The target is a Nudix hydrolase domain-containing protein from Patescibacteria bacterium.

Target sequence: MHNNFYASGFLYHPPSQQILLQQKVSIDNMSSEWLLFGGVYQEKEDPEELFRNLVLDLLDMEIREVLPVYSYLNENSDEFQYIVYSQLGELRNFSSKNGQTFGWFTFKEVLKLKVTEQTKHDIVVGQRVIEAAMRKSLGEHTFQ

Starting antibody Fv, with heavy (HC) and light (LC) chains each numbered sequentially: VH: QVQLQQPGTDLVKPGASVKLSCKASGYKSTDFFLHWVKQRPGQGLEWIGNIRRDNGNTNQNEKFKNKATLTVDKSSSTAYMHLSSLTSEDSAVYYCAITRFPYTYWGQGTTLTVSS VL: DIVMTQSQKFMSTSVGDRVSVTCKASQNIGNNVAWYQQKPGQSPKALIYSAHKRASGVPDRFTGSGSGTDFTLTISDVQSEDLTEYFCEQYDNYVMTFGGGTKLEIK

This is the structural model for those sequences.
Amino acid sequence: MHNNFYASGFLYHPPSQQILLQQKVSIDNMSSEWLLFGGVYQEKEDPEELFRNLVLDLLDMEIREVLPVYSYLNENSDEFQYIVYSQLGELRNFSSKNGQTFGWFTFKEVLKLKVTEQTKHDIVVGQRVIEAAMRKSLGEHTFQ
Amino acid sequence: QVQLQQPGTDLVKPGASVKLSCKASGYKSTDFFLHWVKQRPGQGLEWIGNIRRDNGNTNQNEKFKNKATLTVDKSSSTAYMHLSSLTSEDSAVYYCAITRFPYTYWGQGTTLTVSS
Amino acid sequence: DIVMTQSQKFMSTSVGDRVSVTCKASQNIGNNVAWYQQKPGQSPKALIYSAHKRASGVPDRFTGSGSGTDFTLTISDVQSEDLTEYFCEQYDNYVMTFGGGTKLEIK
């Protein structure tokens, strides 16, 4: 009955083309990996609401619209993975919370960060989805 | 079914202060932010700020930083906006609102008149 | 700061007409736009969210279009109760920023 889902995502700042990621701060190891905002989704809670709650808890900020990137079955964990994003129209600085710190990075800068291969792939797909959406918006504006 | 109750009118003198209230009911545990919006007669809507109801943390429009102070009383489910050093520019309808995407629930507004 | 501009404060129309209210954002905000109707003495009522999607209970004659910086609310087959004021709102930075409003008046 209960399917475990994992939902994770990032915030995107369109004017600078940057995304917000988190990193768990370690006194012993400053090279901790950068991560999406993620959590286990259980029962009938939807992935968008989970992501809103994660952002609220970590950033003390209300987000409204959550946009899909893609989803896949992680056969190692037997969980569906939902990747989402939300826009933020300002580059806010976020204070460290619960041993986590936050940073804004361009998609190019992400290639140089310490991230898992899966996280890198999720961000690359996110970039493609965002760029496709932006291209459609510019095309509609130009022809109309 | 979020419902927001605001007093209908308030009449105050220039230089005074006033504390406007917004009592909320019917909201989910995830409806944390309450917004305040100003509307002067014949003019548009202007966001003043919001407050997170469970911890009192605020975000405010810089324009109102020295005019408005937002608080919440969790025991009564009532949000407050304190307006100081009132002038005729503060005469307006003041709305409270709660967002639950995709919806926004509005109070009926309090009409504040600043007159000598 | 994100600024929302409704360049026409007043527009004249007739019952049965088709009218379009425009709104321009000072930066690309994707689809993070809502439209509100406000009748005299009433609080705002949501019509459109996410630039294109109708709020619950809103008649089909209200449609939203646009993305990025240029947004339009279109009212087809204008009814007498539609002759009131309309505001756009951006929520791309998770605060509320409103356009100055456009009042529809009878021609």

Every structure and outcome here comes from computer prediction, with nothing measured in the laboratory.

## Candidate 1: HC Phe101→Gln and LC Ser50→Pro

The starting Fv is the first template, the best design so far. Its HC Phe101, in CDR-H3, lies against target Arg64 and Glu65, while LC Ser50, in CDR-L2, hydrogen-bonds to that glutamate. Substituting glutamine and proline is computed to be strongly unfavorable, so the template stays.

No reliable pose emerges. Losing either the aromatic ring or the serine hydroxyl could be responsible.

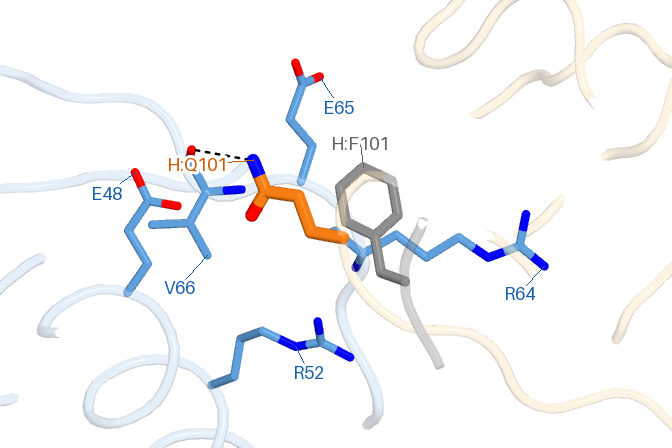
HC Phe101→Gln, with the old side chain gray, the new one orange, and target Glu48, Arg52, Arg64, Glu65 and Val66 blue. These views use one predicted model apiece and draw its polar contacts as dashes; only those that persist from model to model count as bonds in the text.

## Candidate 2: HC Phe101→Ile and LC Tyr94→Trp

Isoleucine replaces the same HC ring, and tryptophan replaces LC Tyr94 in CDR-L3. This tyrosine touches target Glu62, Ile63, Gln87 and Leu88, and hydrogen-bonds to Ser86 and the Gln87 backbone. The pair is expected to hurt badly and is dropped.

The Fv cannot be placed with confidence. Tryptophan may crowd the site, but its effect cannot be separated from isoleucine's.

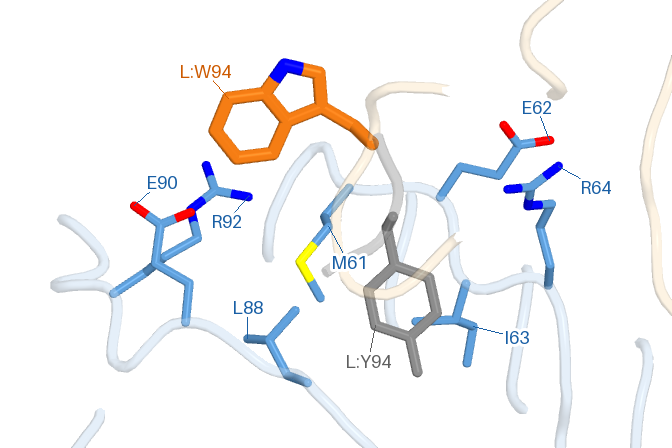
LC Tyr94→Trp beside target Met61, Glu62, Ile63 and Leu88.

## Candidate 3: LC Tyr94→Pro

The same tyrosine, with its broad packing and hydrogen bonds, now becomes proline. This is computed to be strongly favorable, and the candidate becomes the template.

Proline touches only target Met61, while HC Thr30 gains a contact with target Glu49. The contacts alone do not explain so large a gain. Proline restricts the backbone, so it may hold CDR-L3 in a suitable shape, or its smaller size may let the Fv settle better.

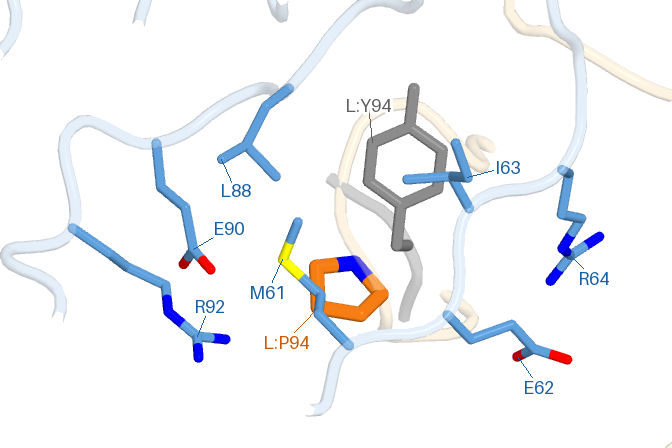
LC Tyr94→Pro beside target Met61, Glu62, Ile63 and Leu88.

## Candidate 4: HC Thr99→Glu and HC Phe101→Tyr

Both mutations fall in CDR-H3. HC Thr99 hydrogen-bonds to target Glu62 and, like HC Phe101, rests against target Arg64. Together the changes are expected to hurt severely, and neither is kept.

The prediction gives no dependable pose. A new carboxylate near target Glu62 would plausibly be repelled, though tyrosine's added hydroxyl may also matter.

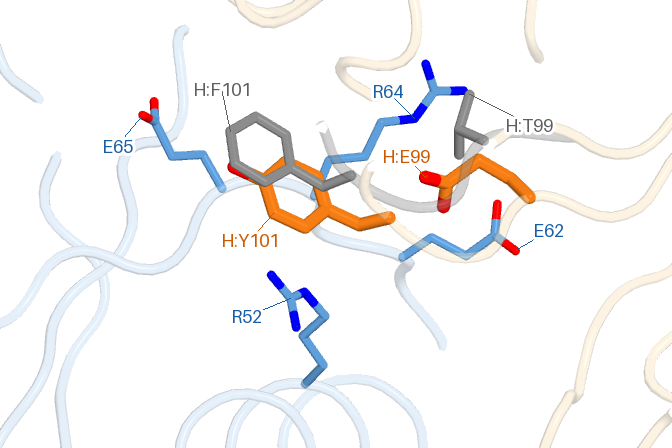
HC Thr99→Glu and HC Phe101→Tyr with target Arg52, Glu62, Arg64 and Glu65.

## Candidate 5: HC Phe101→Lys and LC Met96→Asn

Lysine replaces the ring lying on target Arg64 and Glu65, and asparagine replaces a CDR-L3 methionine that only grazes that arginine. The combination is computed to be highly unfavorable, leaving the template unchanged.

Without a trustworthy pose, the cause is uncertain. Both mutations remove hydrophobic surface near target Arg64, and lysine also brings a like charge.

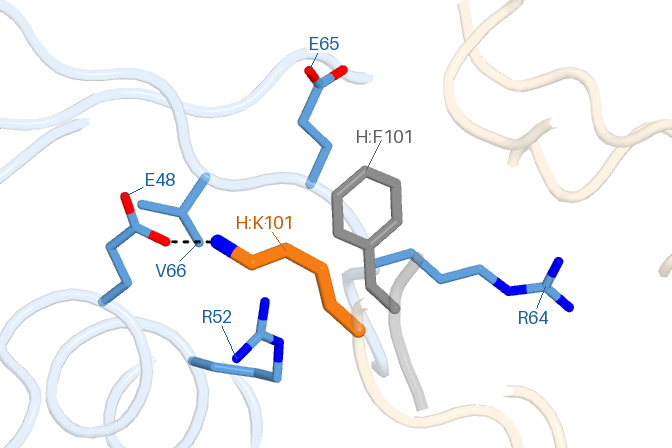
HC Phe101→Lys among target Glu48, Arg52, Arg64 and Glu65.

## Candidate 6: HC Asn57→Tyr and HC Thr99→Val

Each original residue hydrogen-bonds to a target carboxylate: HC Asn57, in CDR-H2, to Asp60, and HC Thr99 to Glu62. Replacing both is expected to hurt greatly, and the template stands.

Tyrosine touches target Asp60 and valine touches target Arg64, but both hydrogen bonds disappear. The Fv shifts, pairing HC Arg100 with target Glu49 while bringing it near the like-charged target Arg52. The lost bonds probably contribute.

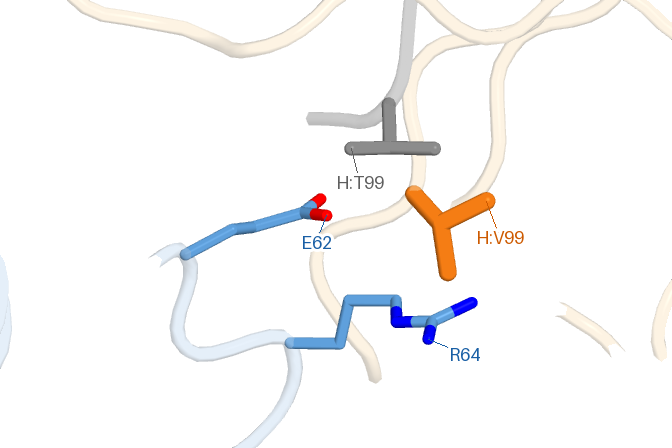
HC Thr99→Val with target Glu62 and Arg64.

## Candidate 7: HC Phe101→Lys and LC Pro94→Glu

Charged residues replace the phenylalanine on target Arg64 and Glu65 and the proline on target Met61. Computed to be strongly unfavorable, the pair is discarded.

No convincing arrangement of the complex is found. Both sites may prefer nonpolar contact, and glutamate also removes whatever stiffness proline gives the loop.

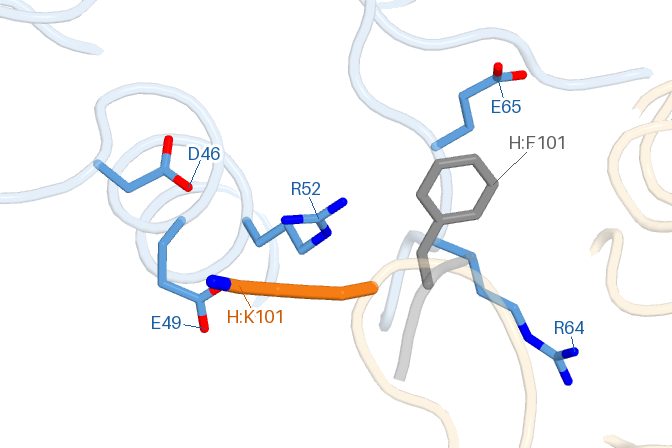
HC Phe101→Lys among target Glu49, Arg52, Arg64 and Glu65.

## Candidate 8: HC Phe101→Trp and LC Gly30→Val

Both residues grow. HC Phe101 contacts target Arg64 and Glu65, whereas LC Gly30, in CDR-L1, scarcely reaches target Gln87. These mutations are expected to help, and both join LC Pro94 in the template.

Tryptophan keeps the old ring's partners and adds target Arg52, while valine meets target Pro14 and Gln87. The pose moves, giving up some contacts but setting LC Asn28 against target Pro15 and letting LC Asn32 hydrogen-bond to the target Gln87 backbone. Fuller packing is a likely reason, although neither mutation can be credited alone.

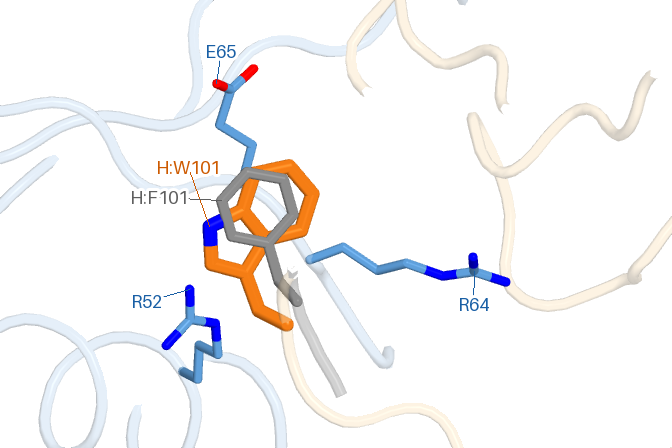
HC Phe101→Trp with target Arg52, Arg64 and Glu65.

## Candidate 9: HC Asn57→His and HC Trp101→Lys

In this template HC Asn57 has no steady partner, and HC Trp101 spans target Arg52, Arg64 and Glu65. The double mutation is computed to be unfavorable and is not retained.

Histidine merely brushes target Asp60. Lysine forms a salt bridge with target Glu48, and HC Thr99 loses its hydrogen bond to target Glu62. The new charge pair apparently does not repay the lost packing and bond.

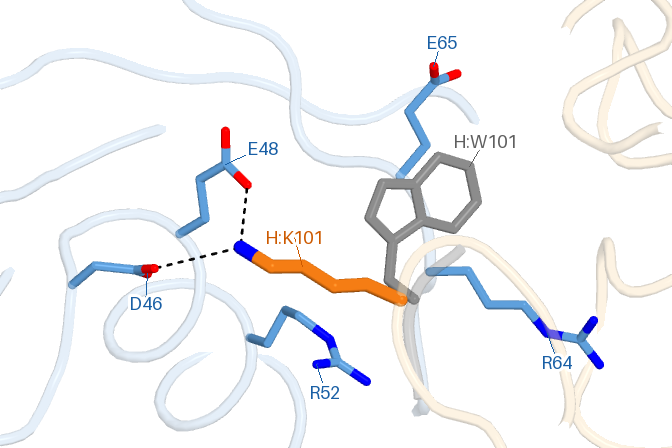
HC Trp101→Lys among target Glu48, Arg52, Arg64 and Glu65.

## Candidate 10: HC Asn57→His and HC Thr99→Val

Histidine again replaces the unengaged asparagine, now with valine in place of the threonine bonded to target Glu62. This pairing is expected to hurt considerably, so the template remains.

Histidine hardly reaches target Asp60, and valine touches target Arg64 without the hydrogen bond. HC Trp101 also loses target Arg52. Suspicion falls on valine, which candidate 6 shares, but neither candidate isolates it.

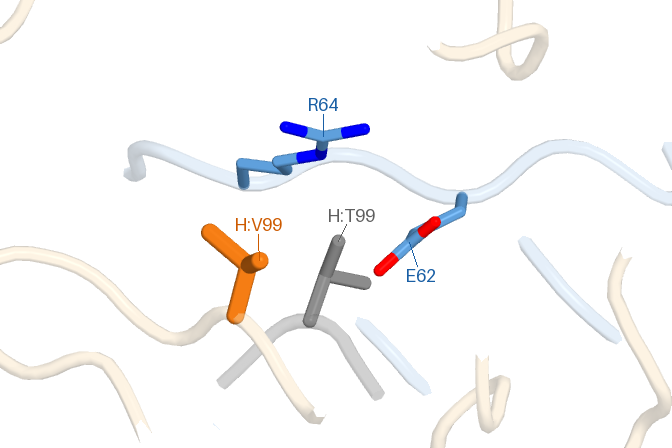
HC Thr99→Val near target Glu62 and Arg64.

## Candidate 11: HC Thr99→Val

Here only the threonine contacting target Glu62 and Arg64 changes. By itself, the mutation is computed to be strongly unfavorable, and threonine stays.

Valine has nearly the same shape, with a methyl in place of the hydroxyl. It still touches target Arg64 but cannot hydrogen-bond to Glu62, and HC Trp101 loses target Arg52 and Glu65. The hydroxyl therefore seems both to satisfy the carboxylate and to position CDR-H3.

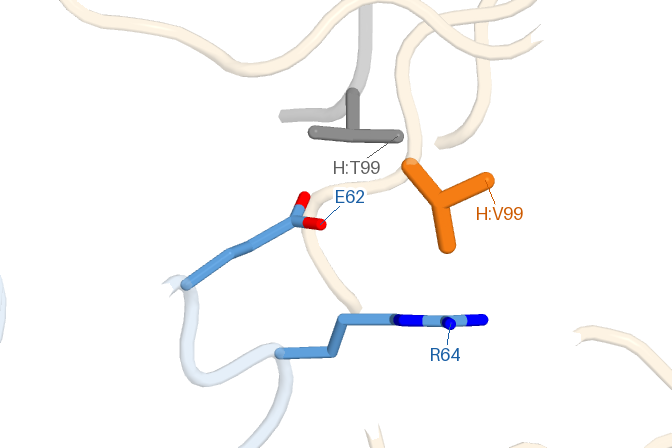
HC Thr99→Val alongside target Glu62 and Arg64.

## Candidate 12: HC Trp101→Lys

Lysine alone replaces the ring covering target Arg52, Arg64 and Glu65. The exchange is expected to hurt, and the template keeps tryptophan.

Lysine makes only glancing contact with target Glu49, Arg52 and Arg64. A broad aromatic face probably suits these arginines better than a flexible, positively charged chain does.

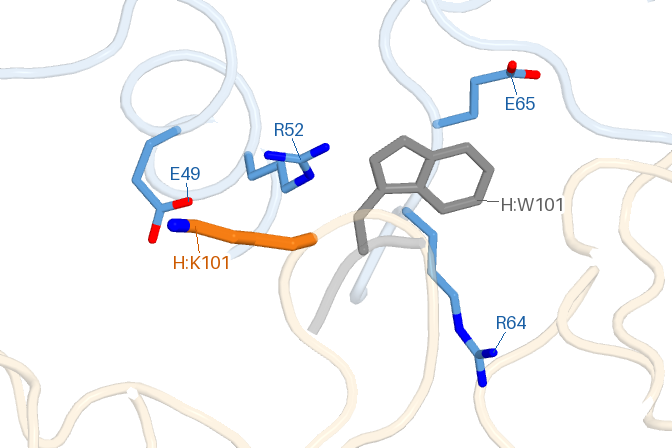
HC Trp101→Lys with target Glu49, Arg52, Arg64 and Glu65.

## Candidate 13: LC Glu89→Asp

LC Glu89, in CDR-L3, forms a salt bridge with target Arg64. Shortening it to aspartate is computed to be unfavorable, so glutamate remains.

Aspartate keeps the charge but only skims the arginine, and the bridge is gone. Reach appears to matter here, down to a single methylene group.

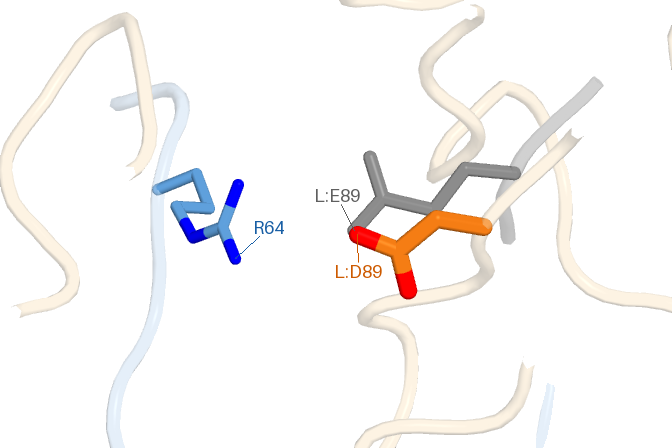
LC Glu89→Asp beside target Arg64.

## Candidate 14: HC Arg52→Lys and HC Thr99→Val

HC Arg52, in CDR-H2, leans on target Leu56 and forms a salt bridge with target Asp60, while HC Thr99 bonds to target Glu62. Mutating both is expected to hurt badly, and neither change is adopted.

Lysine preserves both of arginine's interactions, whereas valine has little contact with target Glu62 or Arg64. Since valine alone carries a large predicted penalty, this result says little about lysine.

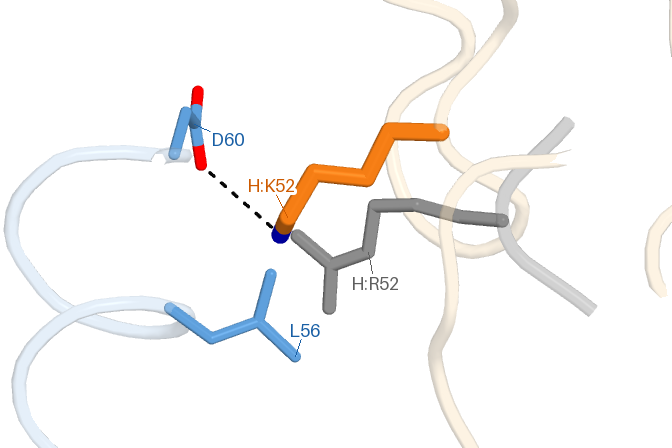
HC Arg52→Lys with target Leu56 and Asp60.

## Candidate 15: LC Val30→Asn

A polar amide replaces the valine nestled against target Pro14 and Gln87. The mutation is computed to be unfavorable, and valine is retained.

Asparagine touches and hydrogen-bonds to target Gln87 but loses Pro14. Neighboring LC Asn28 and LC Asn32 lose their contacts with target Pro15 and Gln87. Although hydrogen bonds also appear elsewhere, nonpolar packing near the target's prolines seems to be worth more.

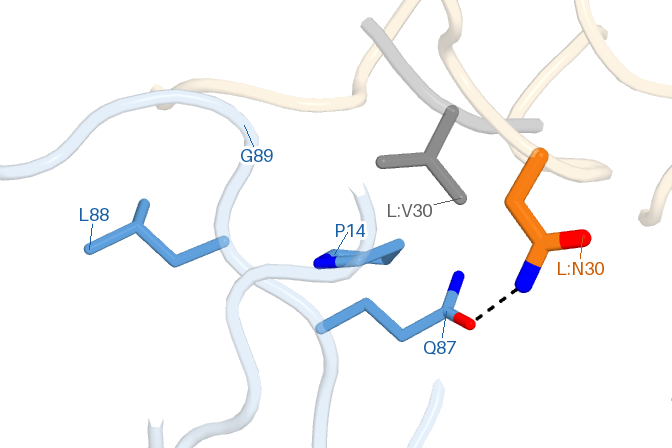
LC Val30→Asn among target Pro14, Gln87, Leu88 and Gly89.

## Candidate 16: HC Thr99→Val and LC Asn31→Ser

The threonine bonded to target Glu62 changes along with a CDR-L1 asparagine that lightly touches target Glu65 and Gln87. Expected to hurt greatly, this candidate is set aside.

Serine finds no lasting partner, and valine retains only target Arg64. The Fv shifts, and HC Trp101 loses target Arg52 and Glu65 as in candidate 11, suggesting that the missing threonine hydroxyl is again the main cause.

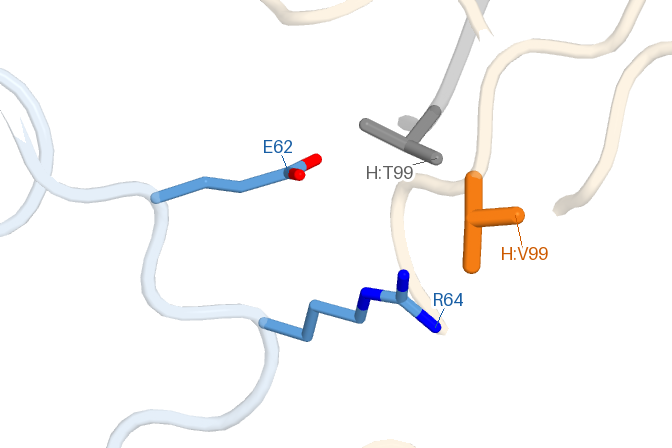
HC Thr99→Val next to target Glu62 and Arg64.

## Candidate 17: LC Glu89→Arg

Arginine replaces the glutamate paired with target Arg64. The charge reversal is computed to be highly unfavorable, and the template is unchanged.

No credible pose results. Repulsion between the arginines is a likely cause, perhaps compounded by the extra bulk.

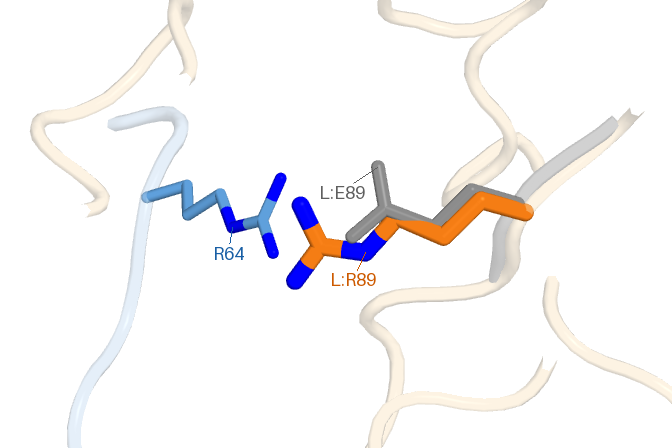
LC Glu89→Arg laid onto the template's pose, with target Arg64.

## The resulting design and the target's preferences

The best design is candidate 8, carrying HC Phe101→Trp, LC Gly30→Val and LC Tyr94→Pro. It is computed to be far more favorable than the start, and its interface is predicted with moderate confidence.

Final sequence: VH: QVQLQQPGTDLVKPGASVKLSCKASGYKSTDFFLHWVKQRPGQGLEWIGNIRRDNGNTNQNEKFKNKATLTVDKSSSTAYMHLSSLTSEDSAVYYCAITRWPYTYWGQGTTLTVSS VL: DIVMTQSQKFMSTSVGDRVSVTCKASQNIVNNVAWYQQKPGQSPKALIYSAHKRASGVPDRFTGSGSGTDFTLTISDVQSEDLTEYFCEQYDNPVMTFGGGTKLEIK

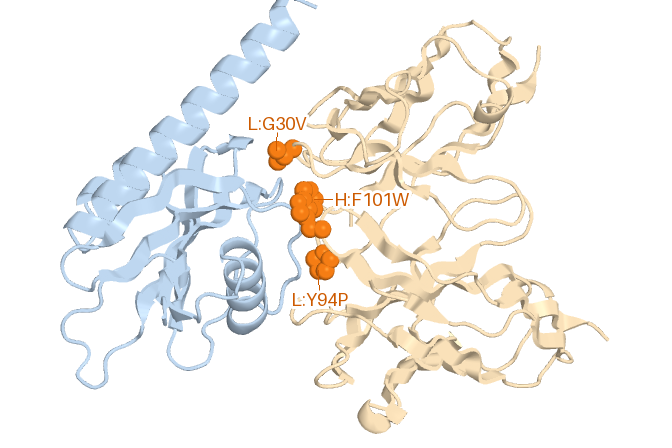
The whole final complex, with the target pale blue, the binder pale orange and side chains that differ from the start as orange spheres.

The predictions favor a binder organized around target Glu62 and Arg64. HC position 99 needs a small hydrogen-bond donor, threonine, to join HC His35 on that glutamate. LC position 89 needs an acid long enough to reach the arginine. At HC position 101 they favor a broad aromatic ring across target Arg52, Arg64 and Glu65.

Elsewhere they favor compact nonpolar residues: LC Pro94 by target Met61, and LC Val30 by target Pro14 and Gln87. The modelled interface also pairs HC Arg52 with target Asp60, and LC Ser50 and LC Lys53 with target Glu65, though no candidate tests these alone.

The predictions argue against removing the HC Thr99 hydroxyl, shortening LC Glu89 or reversing its charge, and putting lysine at HC position 101. They also caution against choosing a residue simply for its hydrogen bonds, since at LC positions 30 and 94 the preferred side chains make none.